# Fitting a helical minibinder to a bacterial DUF2505 protein

The target, a bacterial DUF2505 family protein or one domain of it: MAQIRVRHEMECSEDTYWNKCVFNDEYNRKLYLEKLGFPRYNQIEMKDLGTSVTRKVDIDPPVAGLPGPVKKVIGDKLSYLEEGTFDKASKRYSFKVTPSTMADKTTVKGVLYTEALGENRCARIVEVEITVKVFMVGSLVEDKISGDLRSSYDAAAQFTNEFVKTH

The starting binder, 81 residues long: DDDDDDEKSEKFRKIASALLSEFSKLIKKVDKDSEEIKELIKIIKEILKELKKLPANDKNYFNYLIAVAFLISKLKSLAKQ

The two are predicted to dock like this:
Amino acid sequence: MAQIRVRHEMECSEDTYWNKCVFNDEYNRKLYLEKLGFPRYNQIEMKDLGTSVTRKVDIDPPVAGLPGPVKKVIGDKLSYLEEGTFDKASKRYSFKVTPSTMADKTTVKGVLYTEALGENRCARIVEVEITVKVFMVGSLVEDKISGDLRSSYDAAAQFTNEFVKTH
Amino acid sequence: DDDDDDEKSEKFRKIASALLSEFSKLIKKVDKDSEEIKELIKIIKEILKELKKLPANDKNYFNYLIAVAFLISKLKSLAKQ
Repeated sequence: MAQIRVRHEMECSEDTYWNKCVFNDEYNRKLYLEKLGFPRYNQIEMKDLGTSVTRKVDIDPPVAGLPGPVKKVIGDKLSYLEEGTFDKASKRYSFKVTPSTMADKTTVKGVLYTEALGENRCARIVEVEITVKVFMVGSLVEDKISGDLRSSYDAAAQFTNEFVKTH
Repeated sequence: DDDDDDEKSEKFRKIASALLSEFSKLIKKVDKDSEEIKELIKIIKEILKELKKLPANDKNYFNYLIAVAFLISKLKSLAKQ
């Protein structure tokens, strides 16, 4: 099991971050498709249940030209399903990620939350647990996922601050 | 940069060597007449051959390593049947 915790400061209020970024379709499409270079971002559903918001997203990260034998194991289309619940009162978004391959070997769960830092500034904190139960390489895959997540959250923070200046 | 690459490369090669050793043991225990097992053995051998040719810092080395580890895990499960 690997665990990561990242903290970034956003140049916007908590409400702006949640409403105009996290749950905003334009923000997410630009973040994934343009900033991160993912081939596909598909929001399956999003529901406002009053005190909470739930979301399901199907995402295709970049797939470099994988050799044929590797494709048979990893898949010729790598994707993952994110399922999350945002609690409006606590401003906490709890999520899990299910990959298209090795799903029975992989658990990725996390929480994303904010703290106010003044009128037009907030902290965004993300905590993720990664467990990969693959013979001899589980911790290696966990470390790879951890590094990729850290890089993605760093890029997302940079993108957020660019996005809020122009939107 | 370079130090991280060397340490990562050595770790990858140790894992590849251990996987080859495990595969060698499993091949003695499996039903080689099974079409499923024949196909797994074929793909495992193909990936191990590529790992032998590639430098451990090759961009595809990690992907080959993870794939072969998963297949060897499947073969290990079938060897218990």

The site is mostly hydrophobic. The target's helices contribute P69, V70, K72, V73 and I74 on one side and V137, L140, V141 and K144 on the other, while its loops add L66, P67, L78, M102, D104, K105, V134, F135 and M136. The binder lays helix 3 across this surface, flanked by helices 1 and 2.

All structures and binding outcomes here are computed, not measured. Each mutant is made from and compared with the parent, the best design so far.

## The flanking helices

The first mutant changes F to Y at position 12 and E to Y at position 46. The predicted change in binding is essentially nil. Y12 keeps the phenylalanine's contact with target L140, and Y46 lies against target P69 as the glutamate did. Both changes are left behind.

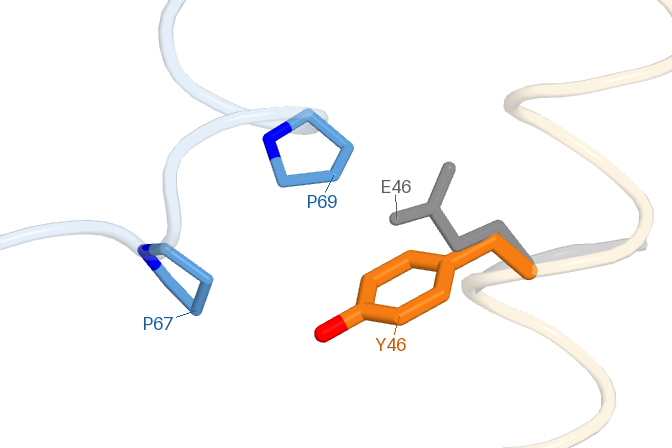
E to Y at position 46 near target P67 and P69, with the old side chain gray, the new one orange and the target's residues blue. These views use one predicted model apiece and draw its polar contacts as dashes; some don't hold up in repeat predictions, and the text doesn't count them.

When you put in A to Q at position 18 and E to Y at position 39, predicted affinity holds. Glutamine rests on target M136 just as alanine did. Y39 reaches from helix 2 to graze target K72, which seems to add little, so the parent stays.

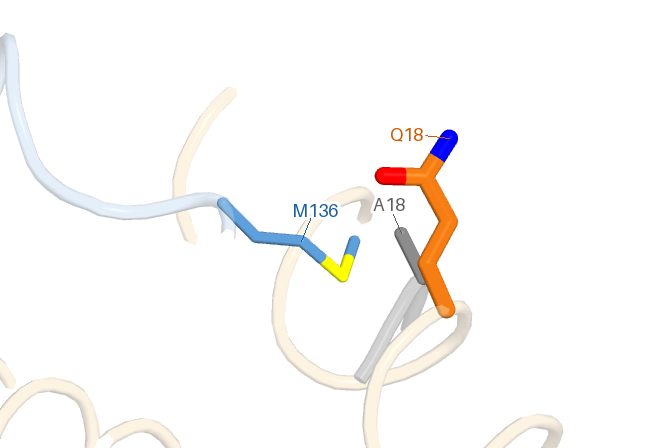
A to Q at position 18, beside target M136.

## Helix 3 and its neighbors

Given I to V at position 47 and A to F at position 69, the mutant is expected to fall far short of the parent. In the parent, I47 meets target P69 and A69 sits against target V137. The mutant has no reliable bound arrangement to inspect. A phenyl ring may not fit where a methyl did, though the valine could share the blame.

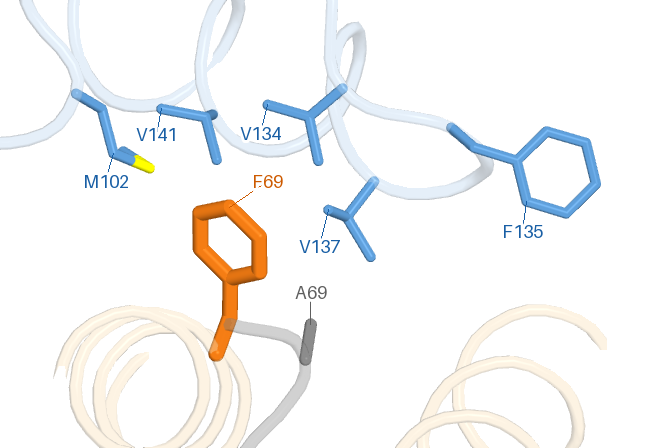
A to F at position 69, among target M102, V134, F135, V137 and V141.

Changing A to P at position 18 and F to V at position 62 loosens the binder's modelled hold. P18 still touches target M136, but proline tends to disrupt helices. The smaller V62 keeps target K144 and loses L140, and the binder's I66 slips off target V137. Either a strained helix or thinner packing could be responsible.

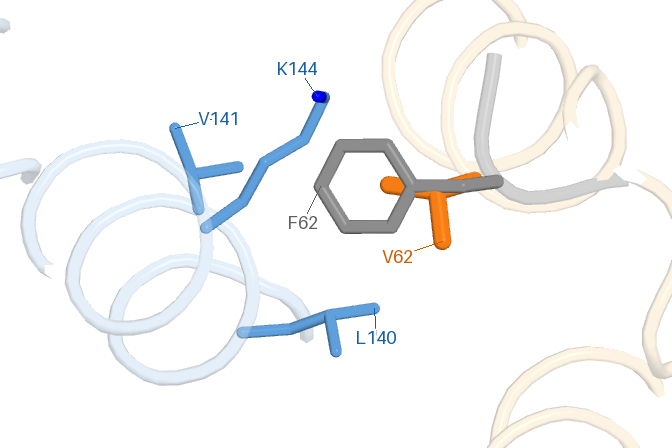
F to V at position 62, near target L140, V141 and K144.

For F to L at position 12 with F to Y at position 70, the prediction is an increase in binding. L12 still covers target L140. Y70 keeps the ring's contacts with target V73, M102 and V134, adds K105, and hydrogen-bonds to D104. Tyrosine plausibly suits a spot where greasy and charged residues meet, but the changes cannot be credited separately.

Elsewhere, the binder's I66 gains target M102, S73 hydrogen-bonds to the backbone of target F135, and K76 leans on that same residue. This mutant becomes the parent.

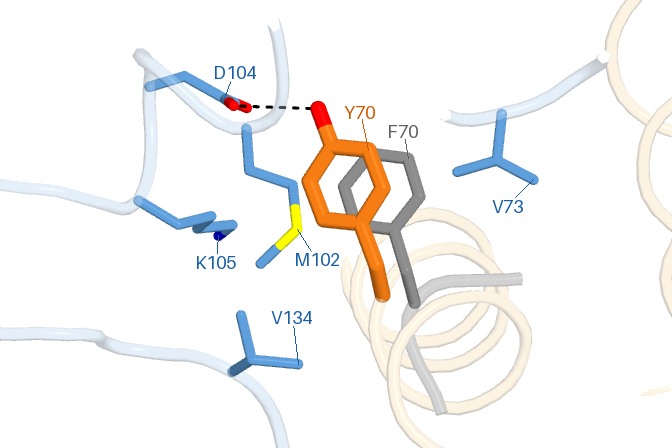
F to Y at position 70, with target V73, M102, D104, K105 and V134.

## Around the target's F135 and M136

With L to N at position 19 and N to Q at position 63, predicted affinity falls. L19 nestles against target F135 and M136, whereas the polar N19 only brushes F135. On helix 3, Q63 gives up the asparagine's contact with target V70, and K76 leaves target F135. Packing thins at both ends of the site.

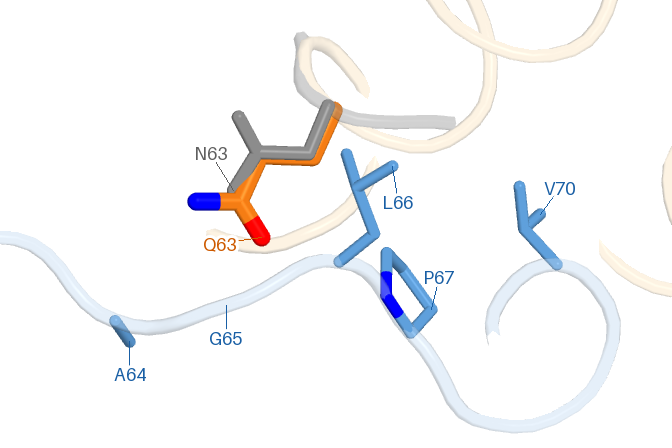
N to Q at position 63, near target L66, P67 and V70.

The mutant with L to F at position 19 and I to L at position 43 is expected to bind less well than the parent. L43 retains the contact with target K72. F19 keeps target F135 and M136 and reaches V137, which the binder's I15 also gains and its A69 loses. The contacts offer no clear cause, though the larger ring may shift the fit.

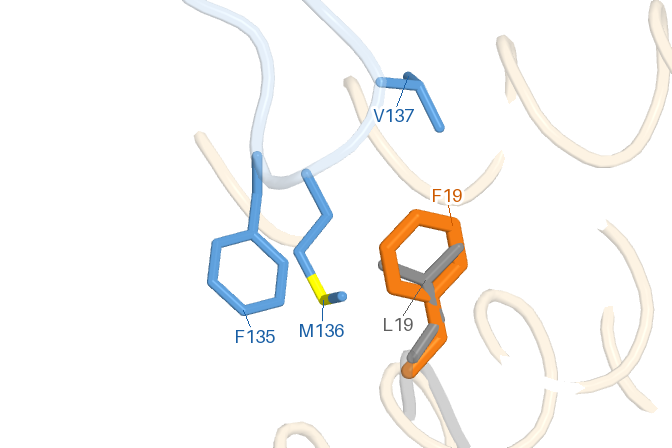
L to F at position 19, against target F135, M136 and V137.

Changing I to F at position 15 and I to K at position 72 makes the predicted hold far looser. In the parent, I15 skims target M136, V137 and L140, and I72 skims target F135. The mutant yields no dependable complex, so one can only guess that extra bulk or a new charge sits badly beside this hydrophobic patch.

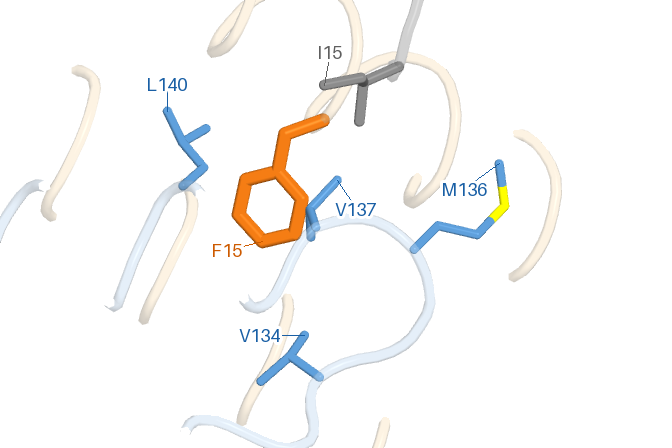
I to F at position 15, near target V134, M136, V137 and L140.

For E to I at position 22 and Y to L at position 70, computed binding is about unchanged. I22 still meets target F135. L70 keeps target V73, M102 and V134 but loses K105 and the hydrogen bond to D104, and the binder's S73 trades its backbone bond to target F135 for packing. Those bonds therefore look dispensable, unless I22 compensates. The parent keeps E22 and Y70.

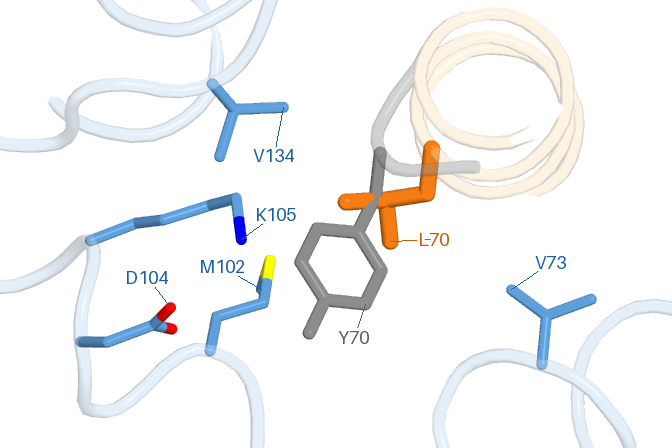
Y to L at position 70, with target V73, M102, D104, K105 and V134.

When you put in L to Q at position 19 alone, predicted affinity drops. Glutamine abandons target F135 and M136 and merely grazes V137. Helix 3 feels it too: I66 loses target M102, A67 loses target V73, and Y70 loses its bond to target D104. Since the asparagine and phenylalanine mutants also fared worse, this spot seems to need both leucine's greasiness and its shape.

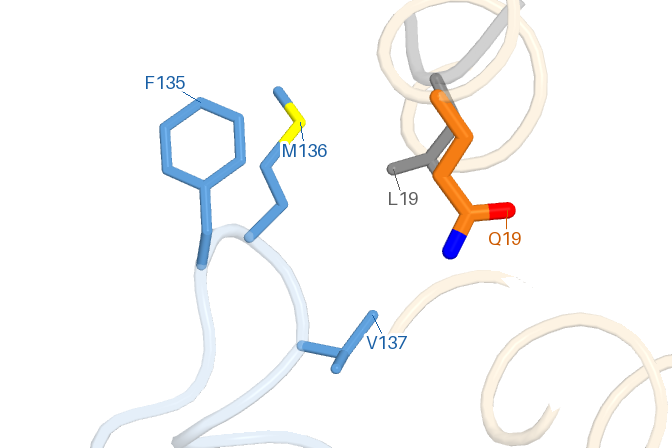
L to Q at position 19, near target F135, M136 and V137.

## Along the rim of the site

Given I to T at position 47 and L to A at position 65, the mutant is predicted to trail the parent. T47 leaves target P69 and only brushes V70, while A65 loses the leucine's faint contact with target V137. The binder's N60 and Y64 also let go of target P67 and P69, respectively, suggesting a less snug fit around those prolines.

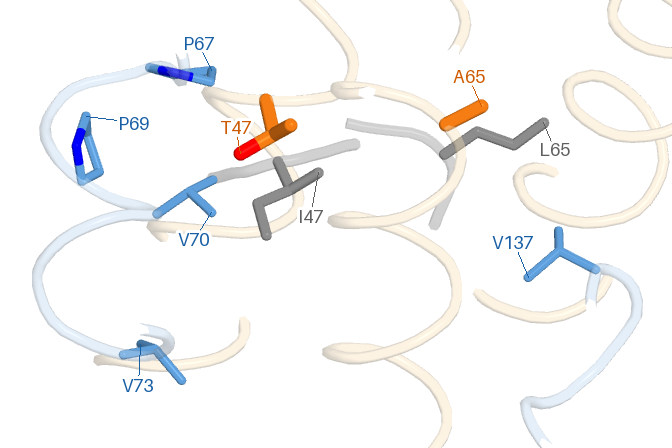
I to T at position 47 and L to A at position 65, with target P67, P69, V70, V73 and V137.

Changing A to S at position 18 leaves the modelled hold neither tighter nor looser. Serine touches target M136 just as alanine and glutamine do, so the position appears to tolerate polar side chains. The parent keeps its alanine.

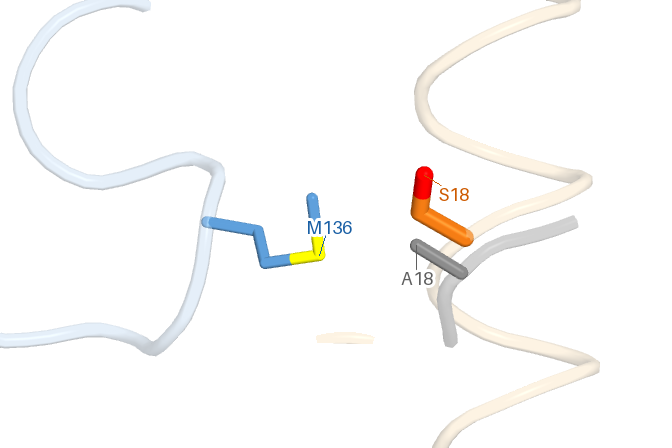
A to S at position 18, beside target M136.

For N to W at position 63, the prediction is a gain in binding. The asparagine rests only on target V70, while tryptophan spreads across L66, V70, I74 and L78. Its broad ring probably covers hydrophobic surface that a small amide leaves unused. The gain belongs to this one change, and the mutant becomes the parent.

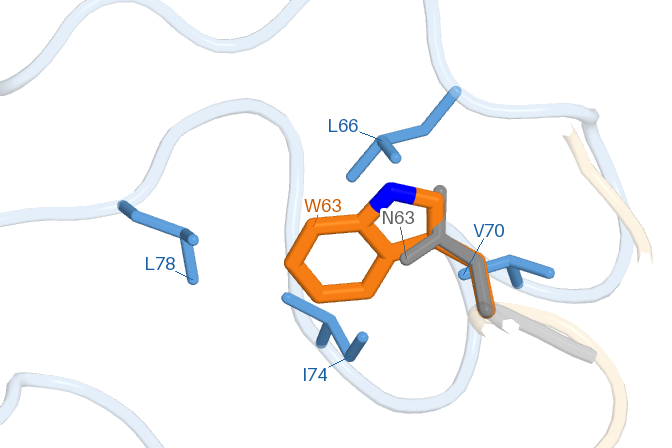
N to W at position 63, among target L66, V70, I74 and L78.

When you put in L to F at position 48, predicted affinity stays level. Neither side chain makes lasting contact with the target from this spot on helix 2, and the change is not kept.

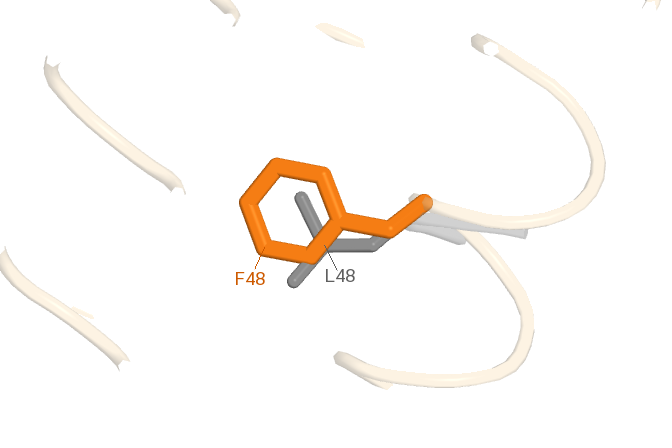
L to F at position 48, with no target residue close enough to draw.

## Helices 2 and 3 at the interface

Given E to H at position 46 and I to D at position 66, the mutant is expected to bind far more weakly than the parent. H46 stays on target P69 but loses the salt bridge to target K72. I66 sits firmly against target M102, V137 and V141, which D66 hardly reaches. The binder's Y70 also loses target V134 and its bond to D104. A charge in so greasy a spot is the likelier culprit, although neither change is tested alone.

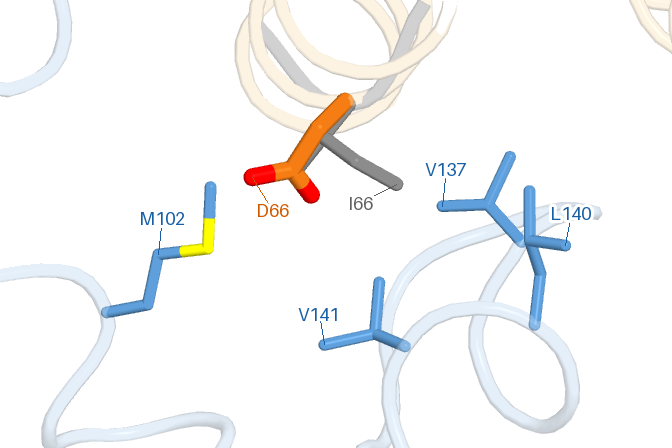
I to D at position 66, near target M102, V137, L140 and V141.

Changing Y to V at position 64 and L to R at position 71 leaves the predicted hold about the same. V64 keeps target P67 and V70 but releases P69, which the binder's I47 and E50 take up, perhaps offsetting the loss. R71 still meets target V73, presumably through its hydrocarbon stem. The parent stands.

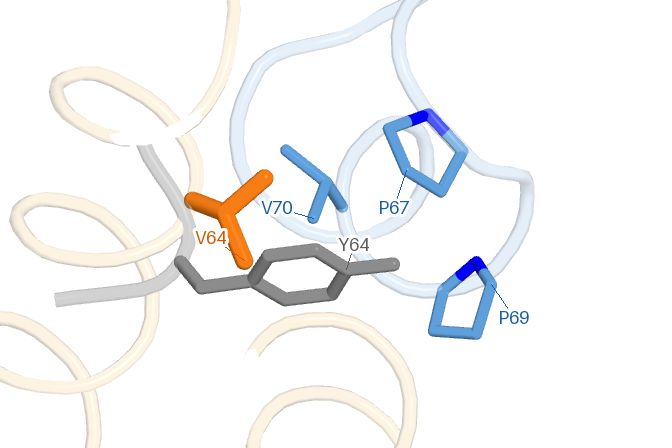
Y to V at position 64, with target P67, P69 and V70.

For I to N at position 47 and A to G at position 69, predicted binding increases. In this parent, I47 only grazes target P69 and V73. N47 lies against target P69 and hydrogen-bonds to the backbone of P69 and V70, bonds not seen in the valine or threonine mutants. G69 gives up alanine's packing on target V137 and just brushes V134, F135 and V137. The new bonds, the extra room or both may help, and both changes are kept.

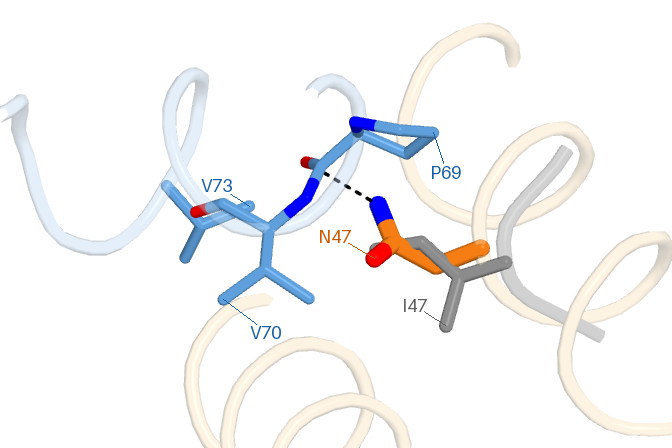
I to N at position 47, with target P69, V70 and V73.

## What this target wants

That last mutant is the best design overall. It carries L12, N47, W63, G69 and Y70, and is predicted to bind far better than the start, with a confidently modelled interface.

The final sequence: DDDDDDEKSEKLRKIASALLSEFSKLIKKVDKDSEEIKELIKIIKENLKELKKLPANDKNYFWYLIAVGYLISKLKSLAKQ

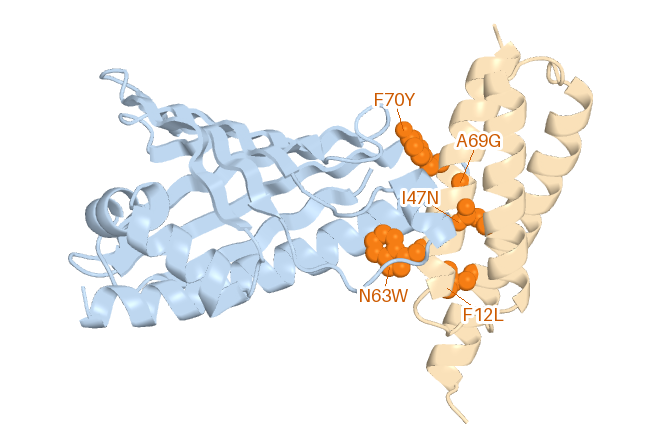
The final complex, with the target pale blue, the binder pale orange and the side chains that differ from the start as orange spheres.

The predictions favor a hydrophobic interface carried by helix 3 and by leucine at binder position 19, against target F135 and M136. The clearest gain is a large aromatic at binder position 63, beside target L66, V70 and L78. Paired changes suggest keeping F62 on target L140 and I66 against target M102, V137 and V141, with a small residue at binder position 69.

Polar groups appear welcome where they find partners, such as the binder's N47 with the backbone of target P69 and V70. Binder position 70 seems to need hydrophobic bulk more than its hydrogen bond, while positions 18, 48, 64 and 71 tolerate some variety.

The predictions argue against replacing L19, especially with a polar residue. With less certainty, since each came alongside another change, they also disfavor charge at binder positions 66 and 72, added bulk at 15 and 69, and proline at 18.